Side-chain substitutions in a minibinder against a Triatoma lipocalin

The target was a lipocalin/cytosolic fatty-acid binding domain-containing protein from Triatoma.

Target sequence: MTGFNPTSFFNGTWYVTHVKDKTSASVCQTFTTSTQDGKYKVEYKYNNGGQEYTVTCLTDQGGSPKLTFSCTRGESSTFQAEFTIMDTDYNDYAVFYRCVTFTSGSKADNYLVLRRDNSKKEIPAQAKSLTDPLDLKTCELTRTFVL

Starting binder sequence: MTEEQLQRYKEAFKKAVREHPENVPSFYIAGDPNEEGDPDEVIDGLTARDFLALEMLFGIDFAAAVRAAQ

Modelled complex:
């Protein structure tokens, strides 16, 4: 992707609607994005052990669709993740790659489709040439079974 | 990260809880919110920080894996 504009991208809400690897329901996140003190911010929440946690990721990099974010939970838990915006129109959709490289050199990554509107449950046609080879899985809400 | 990689890390974590609890980050055993005591503990090539990153980024509940192994 060329001509990436991080101020336009990191402004408002993005919903994850599709993922390549659906390792848990928690990969289907909601990103709250903004600019804070000259840095771009991504925040999301997840639940673990009956508790809700907030993750805050910050970067001061701009002008590149490949960004290194420093992510924290609370005061002490910090990791770095590489966020790559593969394609976006800023106001409807994005195709997003996220990768963490561990100290050992091993990697954990995923591919995501983001939408500004959570009611839009399909991948937009303009993204399909990029997303069709990825064989993505939908984040569409599954009815909770009452057993 | 694939479901196969995830399952490998979960099984290694459960095995460590049963067989080598000294290698399991104390946060997951004792529920200690302070991670400073476990920077060098390694399971299957991952540190305590790496497991926390898997939880925070990919939504993996390693505390549940500790409970299932007990």
């Amino acid at each position: 992707m060329t001509g990436f504009n991080p101020t336009s991208f990191f402004n408002g809400t993005w919903y994850v609607t599709h993922v390549k690897d659906k390792t848990s329901a928690s990969v289907c996140q909601t990103f709250t994005t903004s600019t804070q003190d000259g840095k771009y911010k991504v925040e999301y929440k997840y639940n673990n052990g009956g508790q809700e946690y907030t993750v805050t990721c910050l970067t001061d990099q701009g002008g590149s669709p490949k960004l290194t974010f420093s992510c924290t939970r609370g005061e002490s838990s910090t990791f770095q993740a590489e966020f790559t915006i593969m394609d976006t129109d800023y106001n409807d959709y994005a195709v997003f790659y996220r990768c963490v490289t561990f100290t050992s050199g091993s990697k954990a990554d995923n591919y995501l489709v983001l939408r500004r509107d959570n009611s839009k449950k399909e991948i937009p046609a303009q993204a399909k040439s990029l997303t069709d080879p990825l064989d993505l899985k939908t984040c569409e809400l599954t009815r909770t079974f009452v057993l | 990260m694939t479901e196969e990689q995830l399952q490998r890390y979960k099984e290694a974590f459960k095995k460590a809880v049963r067989e080598h609890p000294e290698n399991v980050p104390s946060f997951y055993i004792a529920g200690d919110p302070n991670e400073e005591g476990d920077p060098d503990e390694v399971i299957d090539g991952l540190t305590a920080r790496d497991f926390l990153a898997l939880e925070m980024l990919f939504g993996i509940d390693f505390a549940a894996a500790v409970r299932a192994a007990q």

Every structure and outcome here was computed, and none was measured in an experiment.

In round 1, the A30P/L52E variant was predicted to engage the target more strongly than the starting design, and it became the reference, the design on which later substitutions were made. Binder position 52 had rested against target S77; as glutamate it hydrogen-bonded to that serine and formed a salt bridge with target R73. P30 gave a previously unengaged binder loop a footing on target G105 and S106. The pose also shifted, so neither substitution could be credited alone.

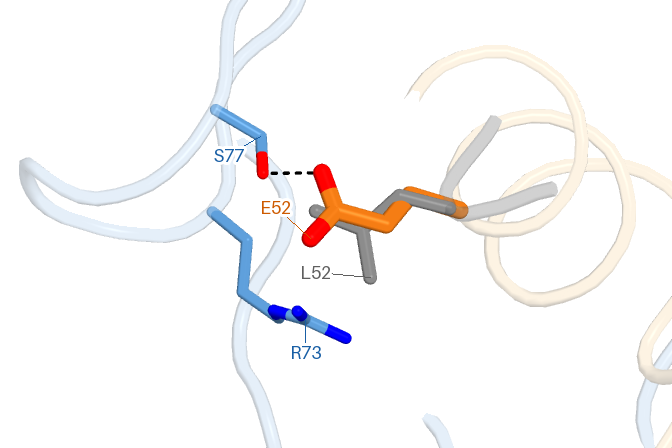
L52E beside target R73 and S77, with the old side chain gray, the new one orange and target residues blue. Each close-up shows one of several predicted models, with close polar atoms joined by dashes; a bond that most other predictions lack is treated as absent in the text.

Following P30Q and D50N in round 2, the binder was expected to bind about as tightly as the reference, which was retained. Q30 made a backbone hydrogen bond to target G105. N50 stayed against target F102 but lost the aspartate's hydrogen bonds to target T103, suggesting that these were dispensable or were offset by the new contacts.

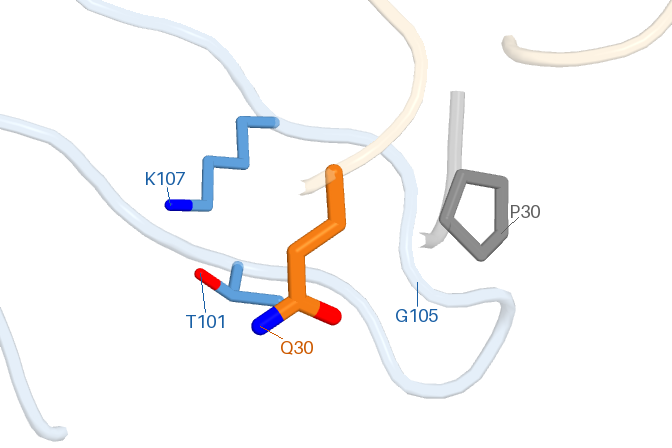
P30Q with target T101, G105 and K107, the old binder laid onto the new pose.

In round 3, D50M sharply reduced predicted affinity and was discarded. Binder D50 had lain against target F102 and hydrogen-bonded to T103, whereas the variant could not be placed reliably on the target. Since asparagine had been tolerated without those bonds, the likelier fault was a longer, nonpolar side chain at a site suited to a compact, polar one.

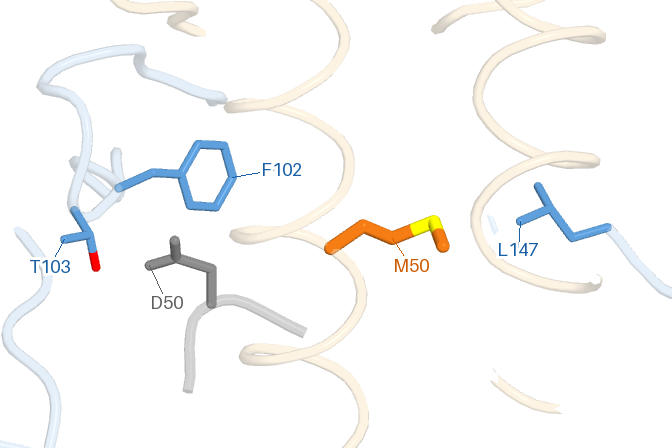
D50M with target F102, T103 and L147, the variant laid onto the reference pose.

Round 4 combined A16F, Y28N and D50I, which appeared in the model to hurt binding severely and were dropped. No dependable complex emerged. In the reference, binder A16 had touched target L147, and binder Y28 had lain across target K107 and D109. Another hydrophobic residue at position 50 was a plausible cause, although the other substitutions could have contributed.

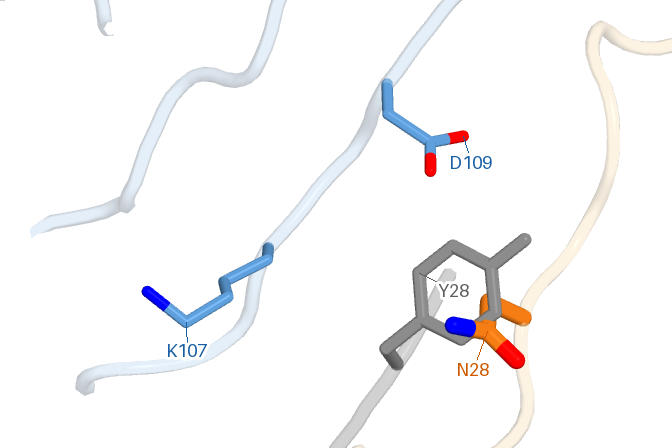
Y28N with target K107 and D109, the variant laid onto the reference pose.

E22A, in round 5, was expected to leave the strength of the complex essentially unchanged and was not adopted. The binder's glutamate had no persistent partner, and alanine only grazed target K22 and K137, as befitted a peripheral loop position.

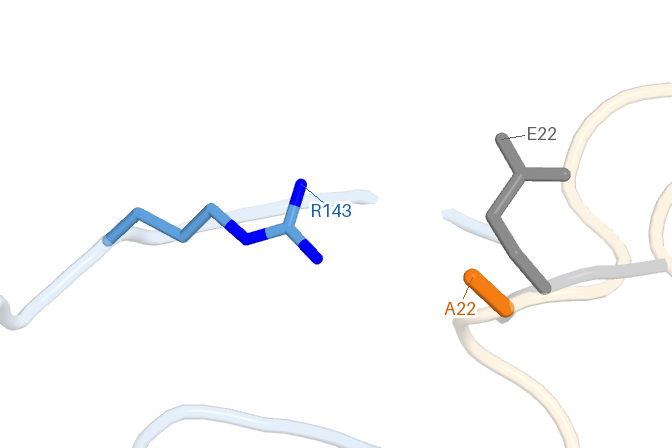
E22A with target R143.

The S26Y/Y28Q/A65W variant of round 6 was predicted to engage the target less strongly than the reference and was set aside. Binder Y28 had paired its backbone with target K107, but in a shifted pose Q28 merely brushed target R73. Y26 and W65 lost even the faint contacts of their smaller predecessors. Disruption of the binder strand's pairing probably mattered.

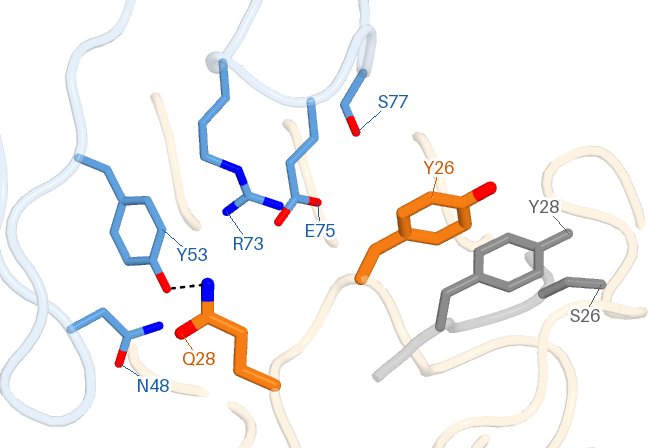
Y28Q and S26Y with target N48, Y53, R73, E75 and S77, the old binder laid onto the new pose.

Following S26T in round 7, the binder was expected to bind more tightly, and it became the reference. Serine had only skimmed the target, whereas threonine hydrogen-bonded to target D21 through both side chain and backbone. Binder Y28 also gained a hydrogen bond to target D109, although some packing on target L147 was lost. Threonine keeps the hydroxyl and adds a branch that favors strand geometry, which may have steadied these bonds.

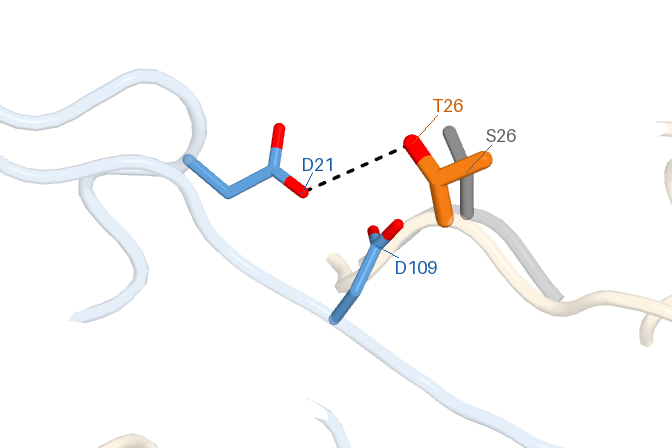
S26T with target D21 and D109.

In round 8, Q7E and A53I were about neutral for predicted affinity and were not kept. Binder position 7 remained unengaged. I53 extended alanine's contact with target F79 to V100, but binder M56 lost touch with target V55 and T72, so the added bulk may simply have redistributed the packing.

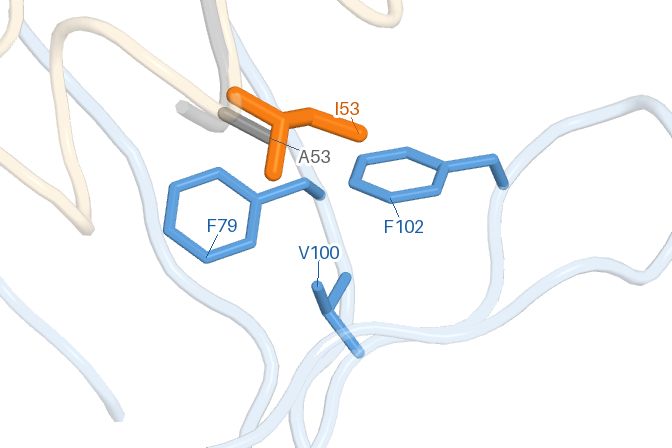
A53I with target F79, V100 and F102.

Round 9 introduced I29L, R49A and L54Q, which seemed in the model to hurt binding and were rejected. A49 could not replace the arginine's hydrogen bond to the backbone of target T78. Q54 still met target F102, but offered that ring a polar amide in place of leucine. Either change could have been responsible, while binder position 29 gave up only a marginal contact with target S106.

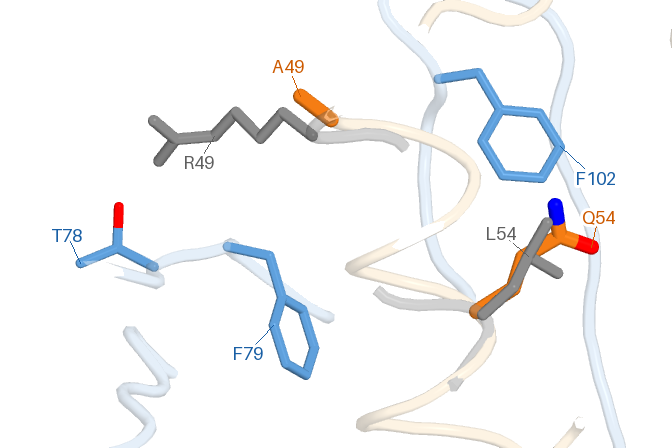
R49A and L54Q with target T78, F79 and F102.

L57I and F58V, in round 10, were expected to weaken the complex, and the reference stood. Binder I57 kept target F79 and V100 but lost the packing and backbone hydrogen bond to R98. Binder V58 still met target T23 but no longer reached A108 or D109. Both side chains branch close to the backbone, which suits a helix poorly and probably limited their reach.

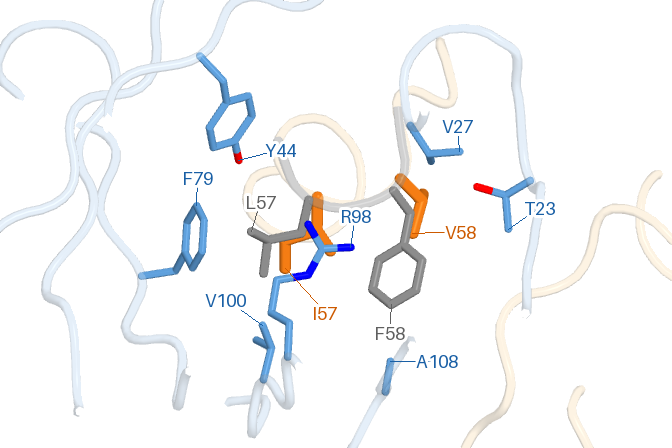
L57I and F58V with target T23, V27, Y44, F79, R98, V100 and A108.

The E55F/F58M variant of round 11 was predicted to engage the target far less strongly and was discarded. Binder F55 forfeited the salt bridge to target R73 and scarcely met target Y46. Binder M58, like valine before it, lost target A108 and D109, and the pose moved. Removing a charge pair and an aromatic ring together plausibly undermined the seating of the binder's third helix.

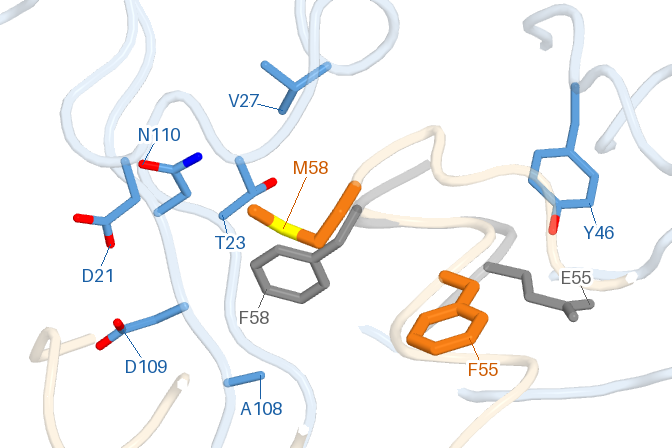
F58M and E55F with target D21, T23, V27, Y46, A108, D109 and N110.

Following V24A, Y28H and G45K in round 12, the binder was expected to bind more tightly, and all three were carried forward. H28 preserved the backbone pairing with target K107 and the hydrogen bond to D109 with a smaller ring. K45 settled against target S104, which glycine had hardly reached, while A24 remained marginal. Binder F13 and A16 also regained target L147, leaving the source of the gain unresolved.

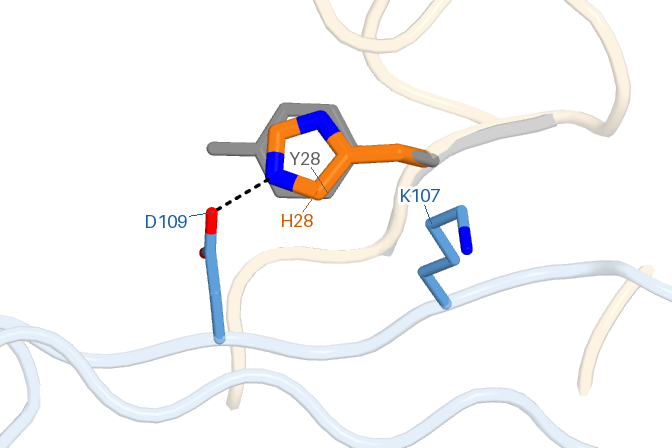
Y28H with target K107 and D109.

In round 13, L46Y, L54F and D61A greatly reduced predicted affinity and were dropped. Both new binder rings touched target F102, as the leucines had, but binder F27 lost its contact there, which suggested crowding. Binder A61 rested on target S24, giving up the aspartate's packing on N48 and its hydrogen bond to the G49 backbone.

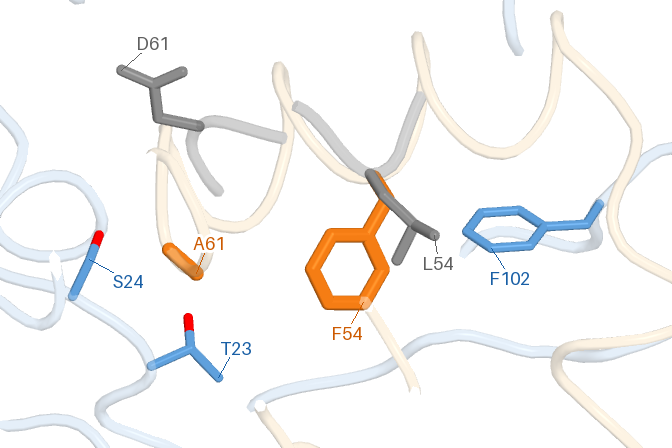
D61A and L54F with target T23, S24 and F102, the old binder laid onto the new pose.

Round 14 brought V17L, P25I and L57M, which appeared in the model to help binding and formed the new reference. Binder M57 retained leucine's contacts with target F79, R98 and V100, adding packing on C99 and a backbone hydrogen bond to Q29. Its flexible, unbranched chain may have fitted this part of the target's sheet better. Binder I25 also reached target A108, and L17 grazed L147, so the credit could not be assigned.

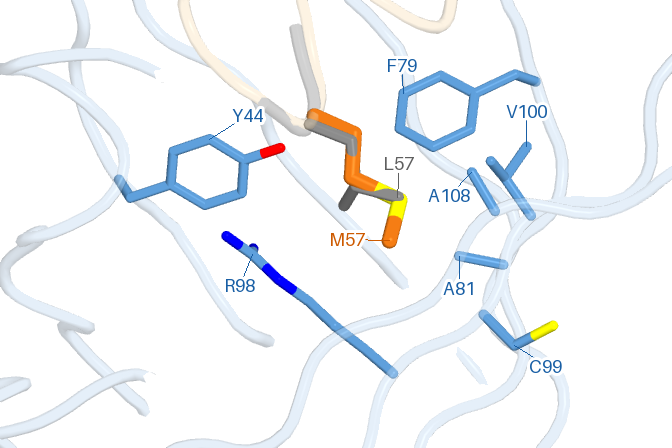
L57M with target Y44, F79, A81, R98, C99, V100 and A108.

A24S, H28Y and M57F, in round 15, were expected to weaken the complex greatly and were rejected. The variant had no trustworthy pose from which to read contacts. Tyrosine had already served at binder position 28, so suspicion fell more on the rigid ring replacing M57 against target F79, R98 and V100, although the serine could not be excluded.

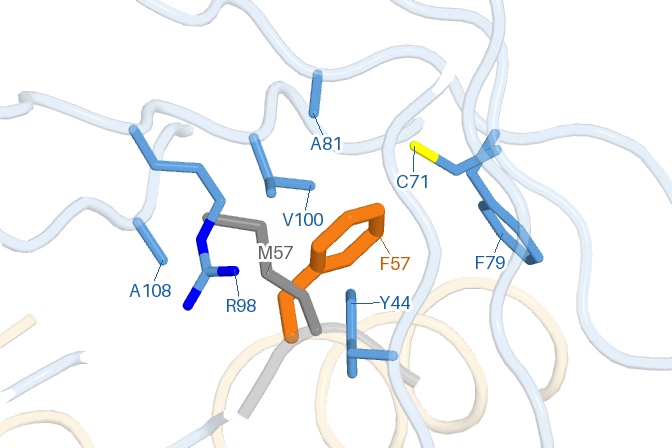
M57F with target Y44, C71, F79, A81, R98, V100 and A108.

The V42I/D61N variant of round 16 was predicted to engage the target about as strongly as the reference, which stayed in place. Binder N61 exchanged a hydrogen bond to the target G49 backbone for one to N48, suggesting that a charge was unnecessary there. Binder I42 kept target S106 but lost F102.

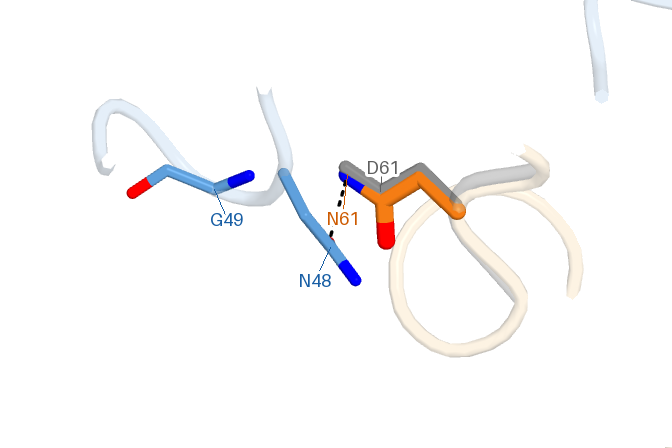
D61N with target N48 and G49.

Following N23A, A24V and M57F in round 17, the binder was expected to bind far less tightly, and the substitutions were discarded. In a shifted pose, binder F57 reached target C71 and A81 but left F79 and C99. Binder position 23 lost its packing on target F145, and position 24 its backbone hydrogen bond to target T23. This second setback with F57 suggested a poor fit for the ring, though it was never tested alone.

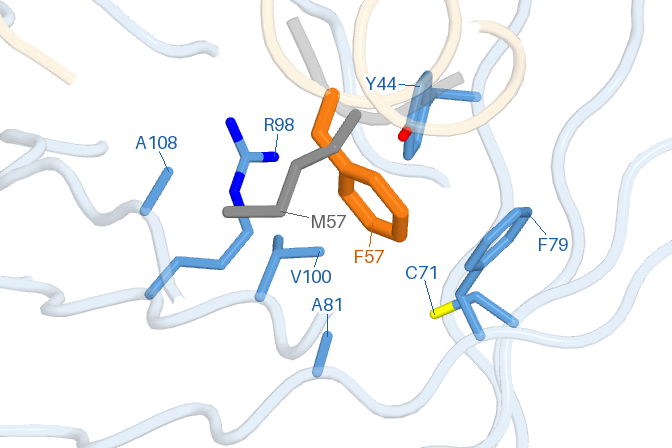
M57F with target Y44, C71, F79, A81, R98, V100 and A108.

In round 18, F27W, D50L and A65M steeply lowered predicted affinity and were not kept. No credible binding arrangement was found. Leucine again placed a hydrophobic group where binder D50 had hydrogen-bonded to target T103, and tryptophan may have been too large for the place F27 had occupied against target F102 and A108.

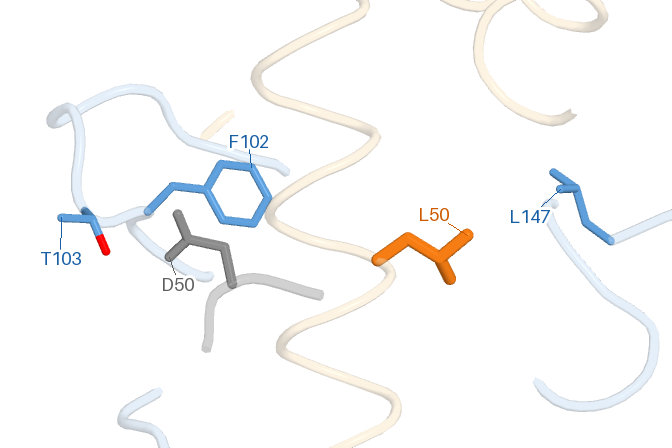
D50L with target F102, T103 and L147, the variant laid onto the reference pose.

Round 19 combined G31D, G37A and A65L, which seemed in the model to help binding and were adopted. Binder L65 packed against target V146 and L147, a hydrophobic pair that alanine had hardly reached. This was the most direct explanation, but D31 and A37, though without lasting target contacts, might have helped by stiffening the binder's loop.

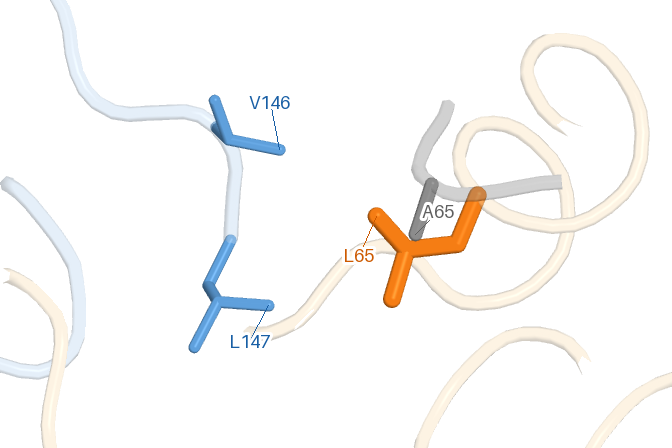
A65L with target V146 and L147.

The round 19 design was the best overall, with a confidently modelled interface and far stronger predicted binding than the starting design.

Final binder sequence: MTEEQLQRYKEAFKKALREHPENAITFHIPDDPNEEADPDEVIDKLTARDFEALEMMFGIDFAALVRAAQ

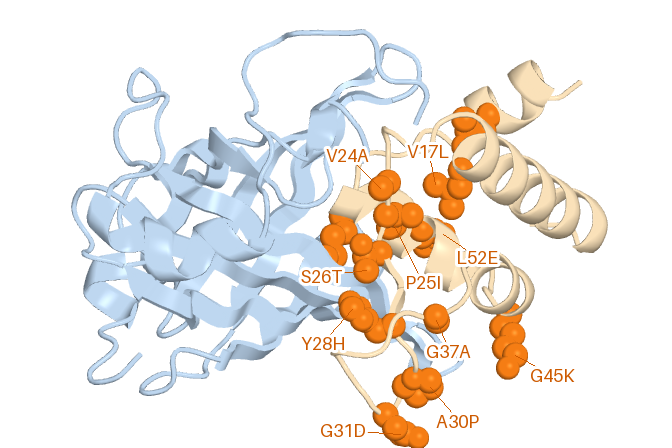
The whole final complex, with the target pale blue, the binder pale orange and side chains that differ from the start as orange spheres.

The predictions favored a binder whose third helix laid nonpolar side chains on the target's sheet: M56 against target Y46 and F79, M57 against F79, R98 and V100, and F58 against T23 and A108. Around target F102 they favored binder F27, L46 and L54, without larger rings. Polar residues framed this core, with binder E55 paired to target R73, R49 bonded to target T78, and a compact aspartate or asparagine at positions 50 and 61.

Along the binder's strand, the models favored threonine at position 26 for target D21, and histidine or tyrosine at 28 for target K107 and D109. Leucine at binder position 65 suited target V146 and L147. The clearest thing to avoid was a hydrophobic residue at binder position 50. On the less certain evidence of combined substitutions, the predictions also disfavored phenylalanine or isoleucine at 57, loss of the ring at 58, and removal of the polar groups at 49, 55 and 61.